# Reading a minibinder's interface with a Gins51 C-terminal domain-containing protein

The target, a Gins51 C-terminal domain-containing protein, has this sequence: MYNELLDKWKNELKNKELEVLPGDFVQKIANYLKEIAKEQKMLDKKTVKASLLKIEEHNVKRMLDDMTRIRYKKLIKTAVRGVEKAQGLMSFEEKVYSNLRAASETYQTFIKEIFYGRGEKAESESKFAILRILKDVPQIVGSDMKVYGPFKAEDIAVMPFGNAKILVKQDLASEIEIG

The starting design is a 72-residue helical minibinder: SDEEIREIAERLRQQLRFYSERMGAISEEEIEEIVRRVLEGGSQDAMEEGVALLESAKAMYDARRAAEEELQ

The binder's first and third helices lie against a helical site on the target. This surface mixes nonpolar and aromatic residues, including Y2, L6, W9, V48, L52 and I55, with polar and charged ones such as K49, E56, H58, N59, R62 and D66.

All structures and binding effects here come from computer models, not measurements. Each mutant is compared with the parent sequence, meaning the best design so far.

## 1. L54A and Y61N

In helix 3, binder L54 rests on target I55, and binder Y61 on target R62. Is the design a worse binder after L54A and Y61N?

Yes, it is predicted to bind far worse, and no reliable pose emerges. Both changes shrink side chains and probably remove useful packing, though their shares cannot be separated.

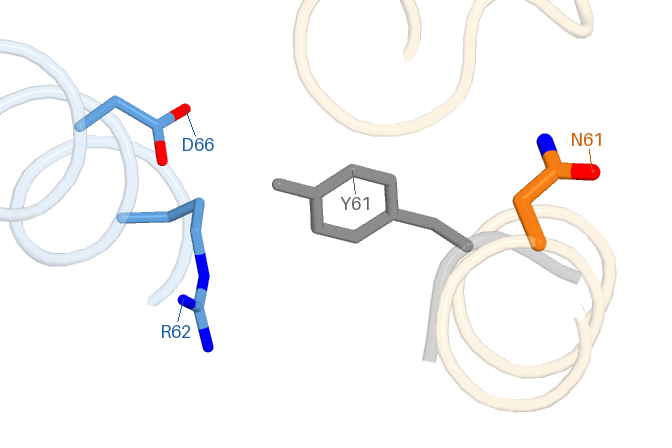
Y61N overlaid on the parent's pose, with the old side chain gray, the new one orange, and target R62 and D66 blue. Here and below, any dashes link polar atoms that lie close in one sampled model; some don't hold up in repeat predictions, and the text doesn't count them.

## 2. Q15M and R65L

Binder Q15, in helix 1, hydrogen-bonds to target Y2 and N59, while binder R65, in helix 3, forms a salt bridge with target D66. Which way does binding move with Q15M and R65L?

Downward, in the prediction. The methionine contacts target Y2, L52, I55 and E56, and the leucine lies against target R62. The lost salt bridge may be responsible, or methionine may be too bulky here.

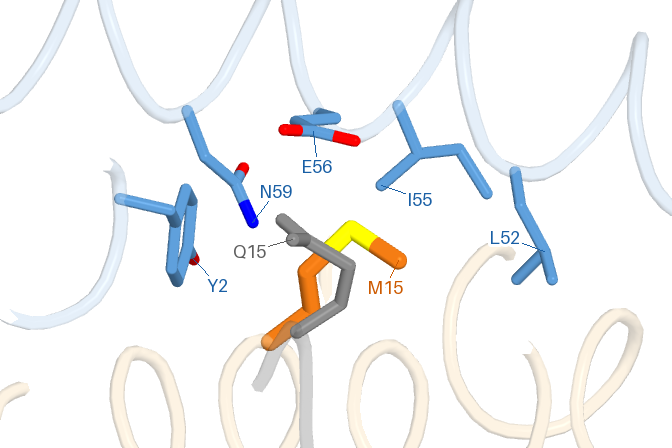
Q15M among target Y2, L52, I55, E56 and N59.

## 3. Q14T and Y19L

In helix 1, binder Q14 makes a backbone hydrogen bond with target Y2, and binder Y19 touches and hydrogen-bonds to target N59. Do Q14T and Y19L strengthen or weaken the complex?

They weaken the modelled complex greatly, leaving the binder's placement uncertain. Leucine cannot supply tyrosine's hydrogen bond, and branched threonine suits helices poorly, so either could contribute.

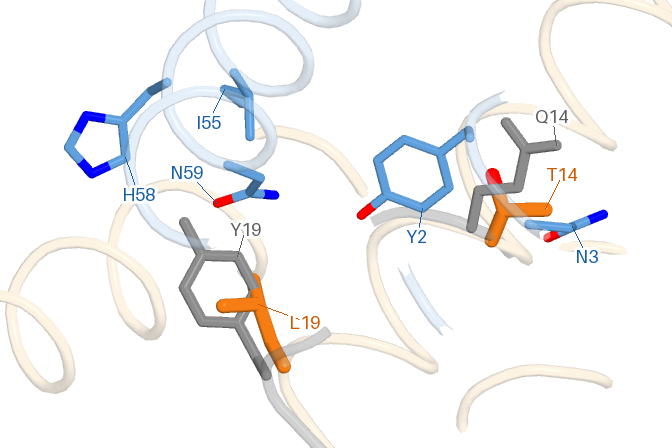
Q14T and Y19L with target Y2, N3, I55, H58 and N59.

## 4. K58R

Binder K58, in helix 3, leans on target H58. True or false: K58R makes a weaker binder?

True, predicted binding weakens. Arginine keeps the contact, and binder D62 even gains a hydrogen bond to the same histidine, so the contacts do not explain the drop. A bulky positive group may be unwelcome here.

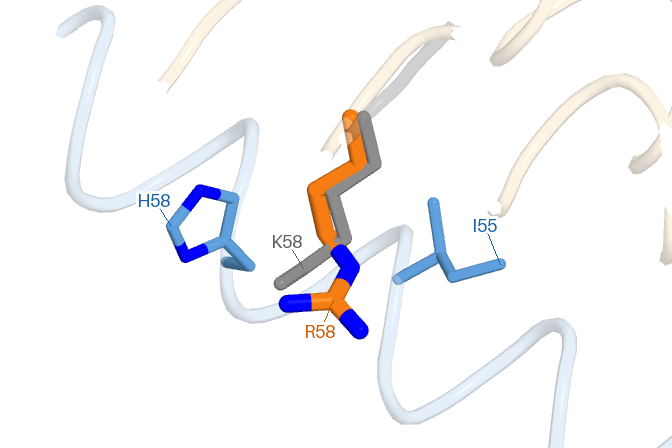
K58R beside target I55 and H58.

## 5. E55D

Binder E55, in helix 3, lies against target I55. Is binding diminished in the E55D mutant?

No, computed binding is about the same. The shorter aspartate only grazes the isoleucine, suggesting that this contact matters little. The starting design remains the parent sequence.

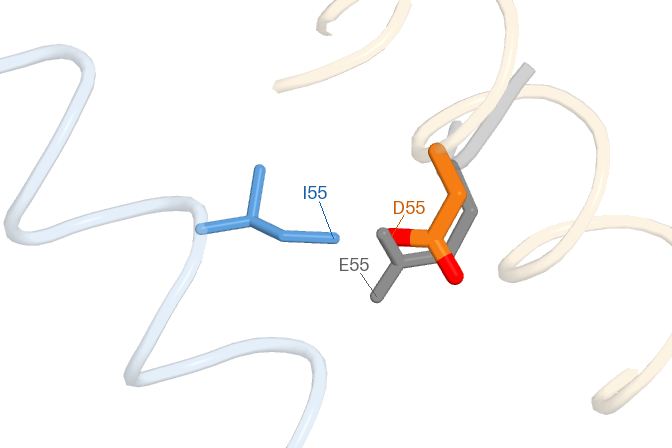
E55D beside target I55.

## 6. Q15S

Besides making its hydrogen bonds, binder Q15 presses against target Y2, I55 and E56. Does Q15S leave binding better or worse?

Better, by prediction, and this mutant becomes the parent sequence. Serine loses the hydrogen bonds and scarcely reaches those residues, while binder Q14 and V51 gain contacts with target N3 and S51, respectively. A small side chain may relieve crowding and let its neighbours settle.

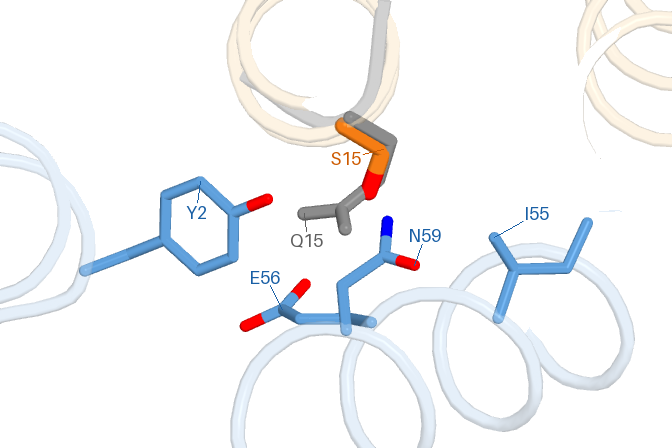
Q15S among target Y2, I55, E56 and N59.

## 7. R17I and F18D

In helix 1, binder R17 brushes target N3 and L6, while binder F18 nestles among target L6, W9, N59, R62 and M63. Does a mutant with R17I and F18D bind worse than the parent sequence?

Yes, predicted binding is far worse, with no dependable pose. Putting a charge in place of a ring in largely nonpolar surroundings is the likely cost, although F18D is not tested alone.

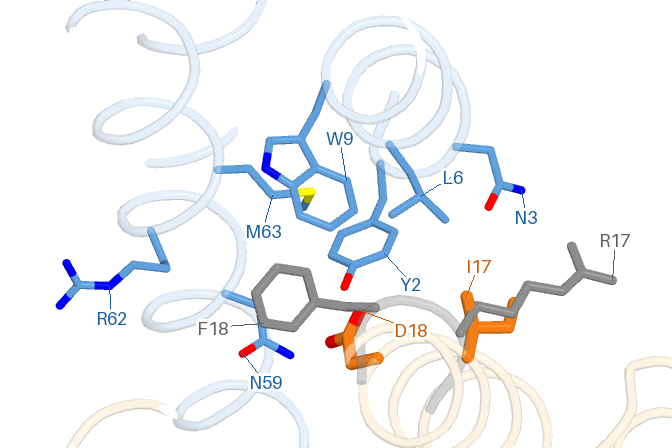
R17I and F18D overlaid on the parent's pose, with target Y2, N3, L6, W9, N59, R62 and M63.

## 8. Y19N

Binder Y19 offers target N59 both packing and a hydrogen bond. In which direction does Y19N move binding?

Predicted binding goes down. Asparagine hardly reaches target N59, which suggests that a polar group needs tyrosine's length and bulk to be useful here.

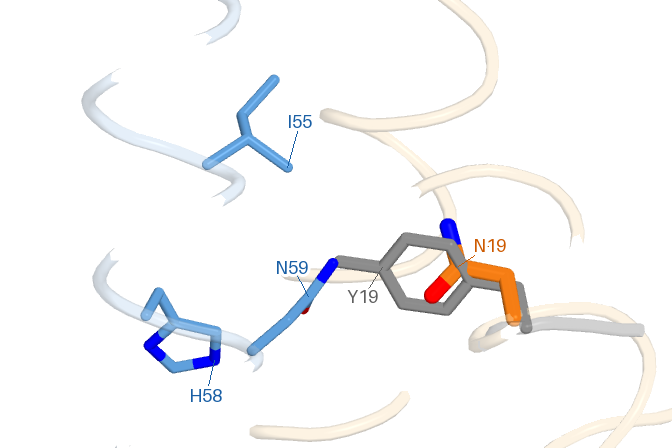
Y19N with target I55, H58 and N59.

## 9. G41D and K58L

Binder G41, in helix 2, has no lasting target contact, and binder K58 touches target H58. Is the complex stronger or weaker with G41D and K58L?

It is predicted to be stronger, and both changes join the parent sequence. Leucine keeps the histidine contact, while aspartate stays off the interface. Removing a positive charge beside target H58 may help, but G41D could also act through the binder's fold or overall charge.

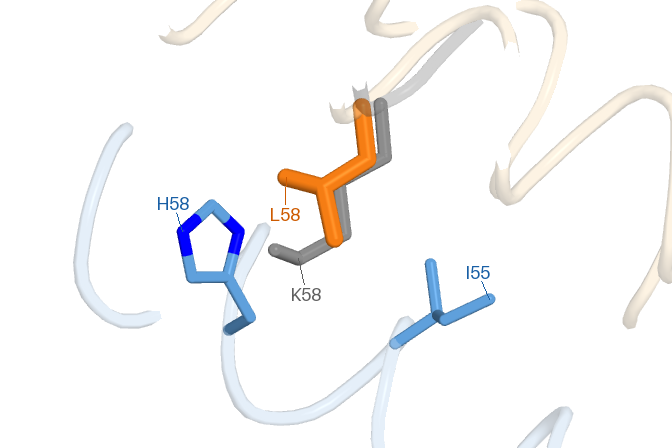
K58L beside target I55 and H58.

## 10. E7D and E10R

In helix 1, binder E7 pairs with target K49 but sits near the like-charged target E39, and binder E10 skims target N3. True or false: E7D and E10R weaken binding?

False, computed binding barely shifts, and neither change is kept. Aspartate preserves the salt bridge and arginine finds no steady partner, which may explain the indifference.

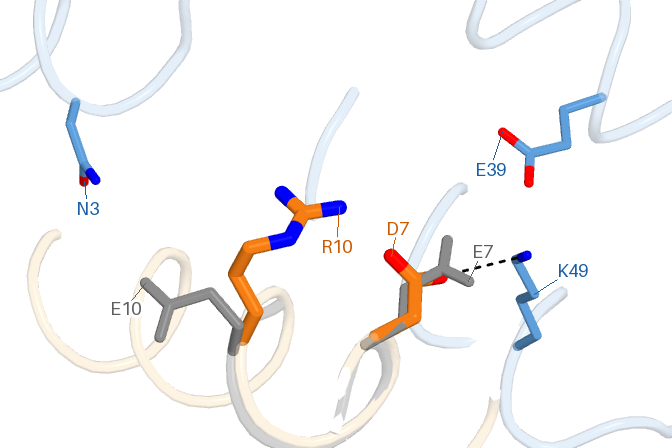
E7D and E10R with target N3, E39 and K49.

## 11. D62S

Binder D62, in helix 3, makes only glancing contact with target H58. Does D62S diminish binding?

No, it is expected to stay level, and the parent sequence stands. Serine makes no persistent contact, but there is apparently little to lose.

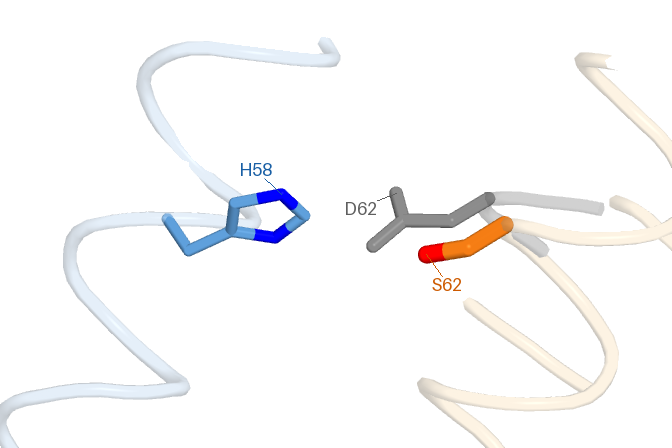
D62S near target H58.

## 12. R22A and D62E

Binder R22, in helix 1, rests on target W9 and forms a salt bridge with target D66, while binder D62 just reaches target H58. Do R22A and D62E leave binding better or worse?

Better in the model, so both are carried forward. Alanine gives up the salt bridge but still touches the tryptophan. Glutamate hydrogen-bonds to target H58 and forms a salt bridge with target R62. Its extra reach plausibly helps, though neither change is isolated.

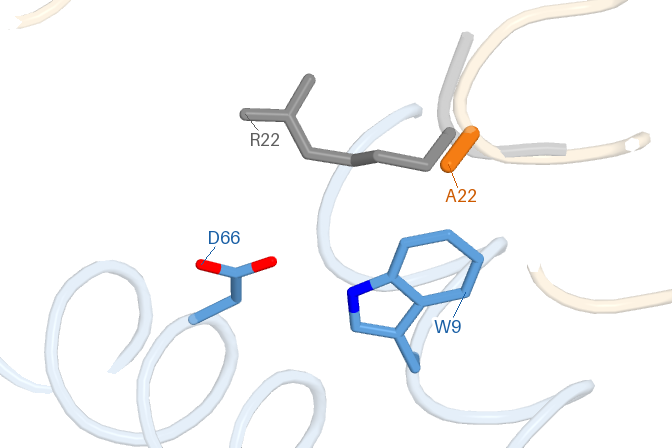
R22A with target W9 and D66.

## 13. V51L and E62N

In helix 3, binder V51 sits against target S51 and L52, and binder E62 links target H58 and R62. Is the binder worse after V51L and E62N?

No, it is predicted to bind about equally, and the parent sequence stays. Leucine contacts target V48 and S51, while asparagine loses both polar links. Repacking may offset that loss, or those links may matter less than they appear to.

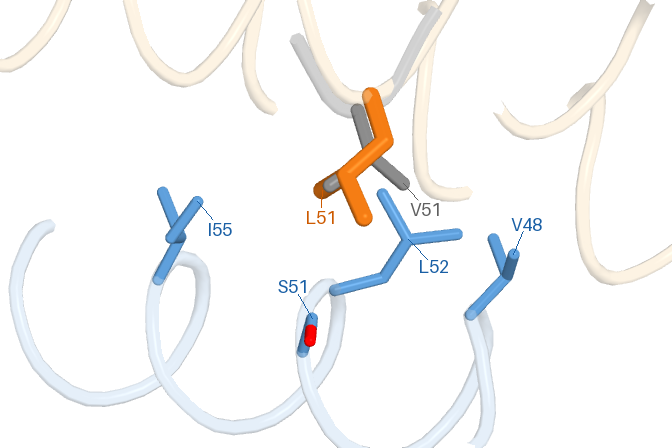
V51L among target V48, S51, L52 and I55.

## 14. E7H and E48D

Binder E7 lies near target K49 and E39, and binder E48, in helix 3, grazes target V48. Where does binding go with E7H and E48D?

Nowhere; the prediction stays flat, and neither is adopted. Histidine sheds both an attraction and a repulsion, which may cancel, while aspartate remains a marginal contact.

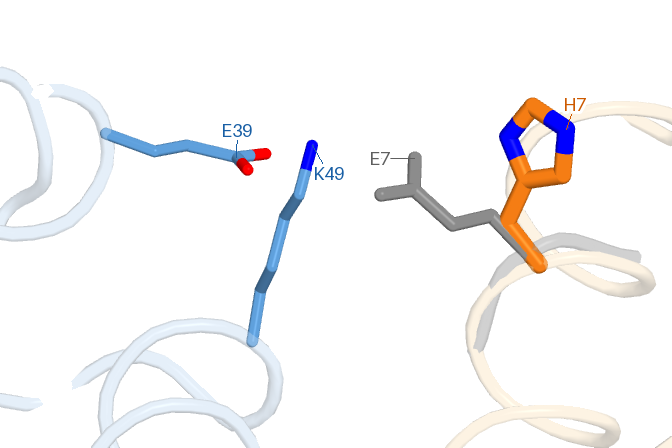
E7H with target E39 and K49.

## 15. Q14M and L58A

Binder Q14 touches target Y2 and N3, and binder L58 touches target H58. Do Q14M and L58A strengthen or weaken the complex?

They do neither in the model, so the parent sequence holds. Methionine retains the packing and backbone hydrogen bond with target Y2, while alanine loses the histidine contact. At binder position 58, avoiding positive charge may count for more than packing.

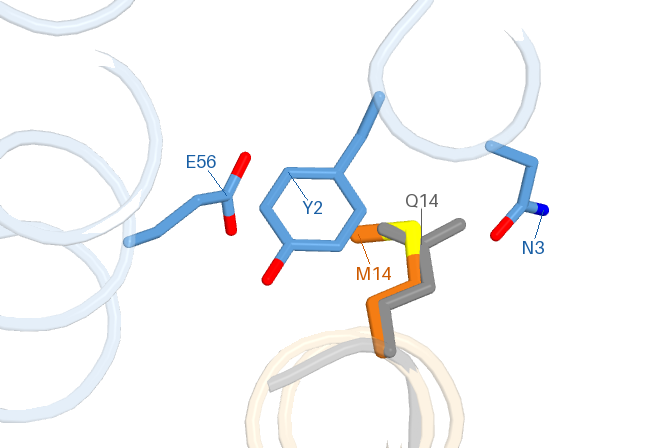
Q14M with target Y2, N3 and E56.

## 16. Q14L

Binder Q14 contacts target N3 and Y2, the latter partly through a backbone hydrogen bond. True or false: Q14L makes a weaker binder?

False, predicted binding hardly moves, and the change is not kept. Leucine preserves both the bond and the packing with target Y2, so glutamine's amide seems dispensable.

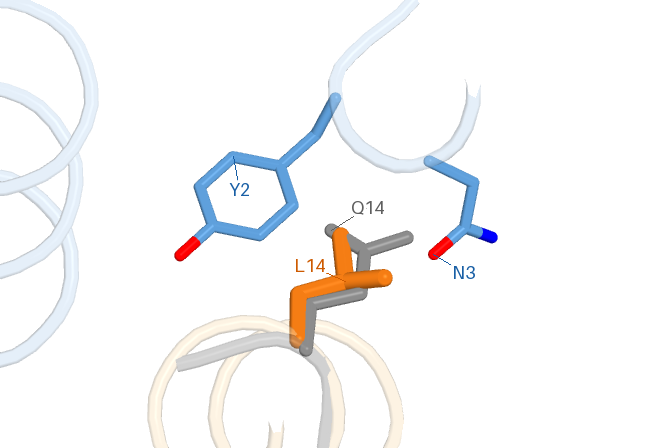
Q14L beside target Y2 and N3.

## What this target wants from a binder

The best design carries Q15S, R22A, G41D, K58L and D62E, and is predicted to bind far better than the start, with a confidently modelled interface: SDEEIREIAERLRQSLRFYSEAMGAISEEEIEEIVRRVLEDGSQDAMEEGVALLESALAMYEARRAAEEELQ

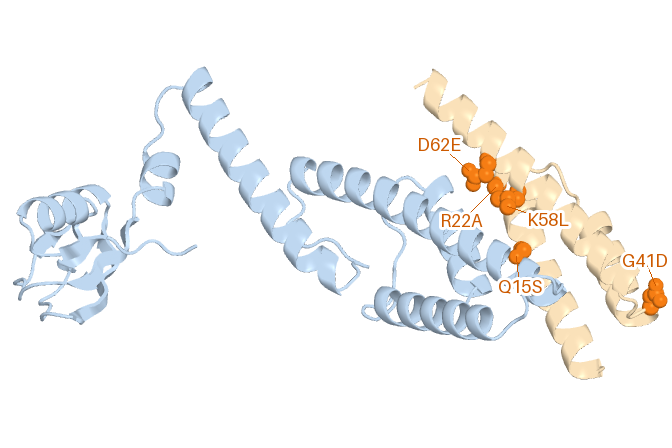
The final complex, with the target pale blue, the binder pale orange, and side chains that differ from the start as orange spheres.

The predictions favor aromatic anchors on binder helix 1: F18 against target L6, W9 and M63, and Y19 reaching target N59. Binder I8, L12, M47, V51 and L54 cover the nonpolar strip of target V48, L52 and I55, while binder Y61 rests on target R62. Salt bridges join binder R11, E21, E62 and R65 to target E56, K10, R62 and D65/D66, respectively, though their individual worth is unsettled.

The models also favor small serine at binder position 15 and, less certainly, alanine at 22 and an uncharged residue at 58. Binder positions 7, 10, 48 and 55 tolerate the changes tried, and 14 accepts methionine or leucine. The predictions argue against arginine at 58 and shortening Y19, and, on the evidence of paired changes, against a charge at 18 or trimming L54 and Y61 together.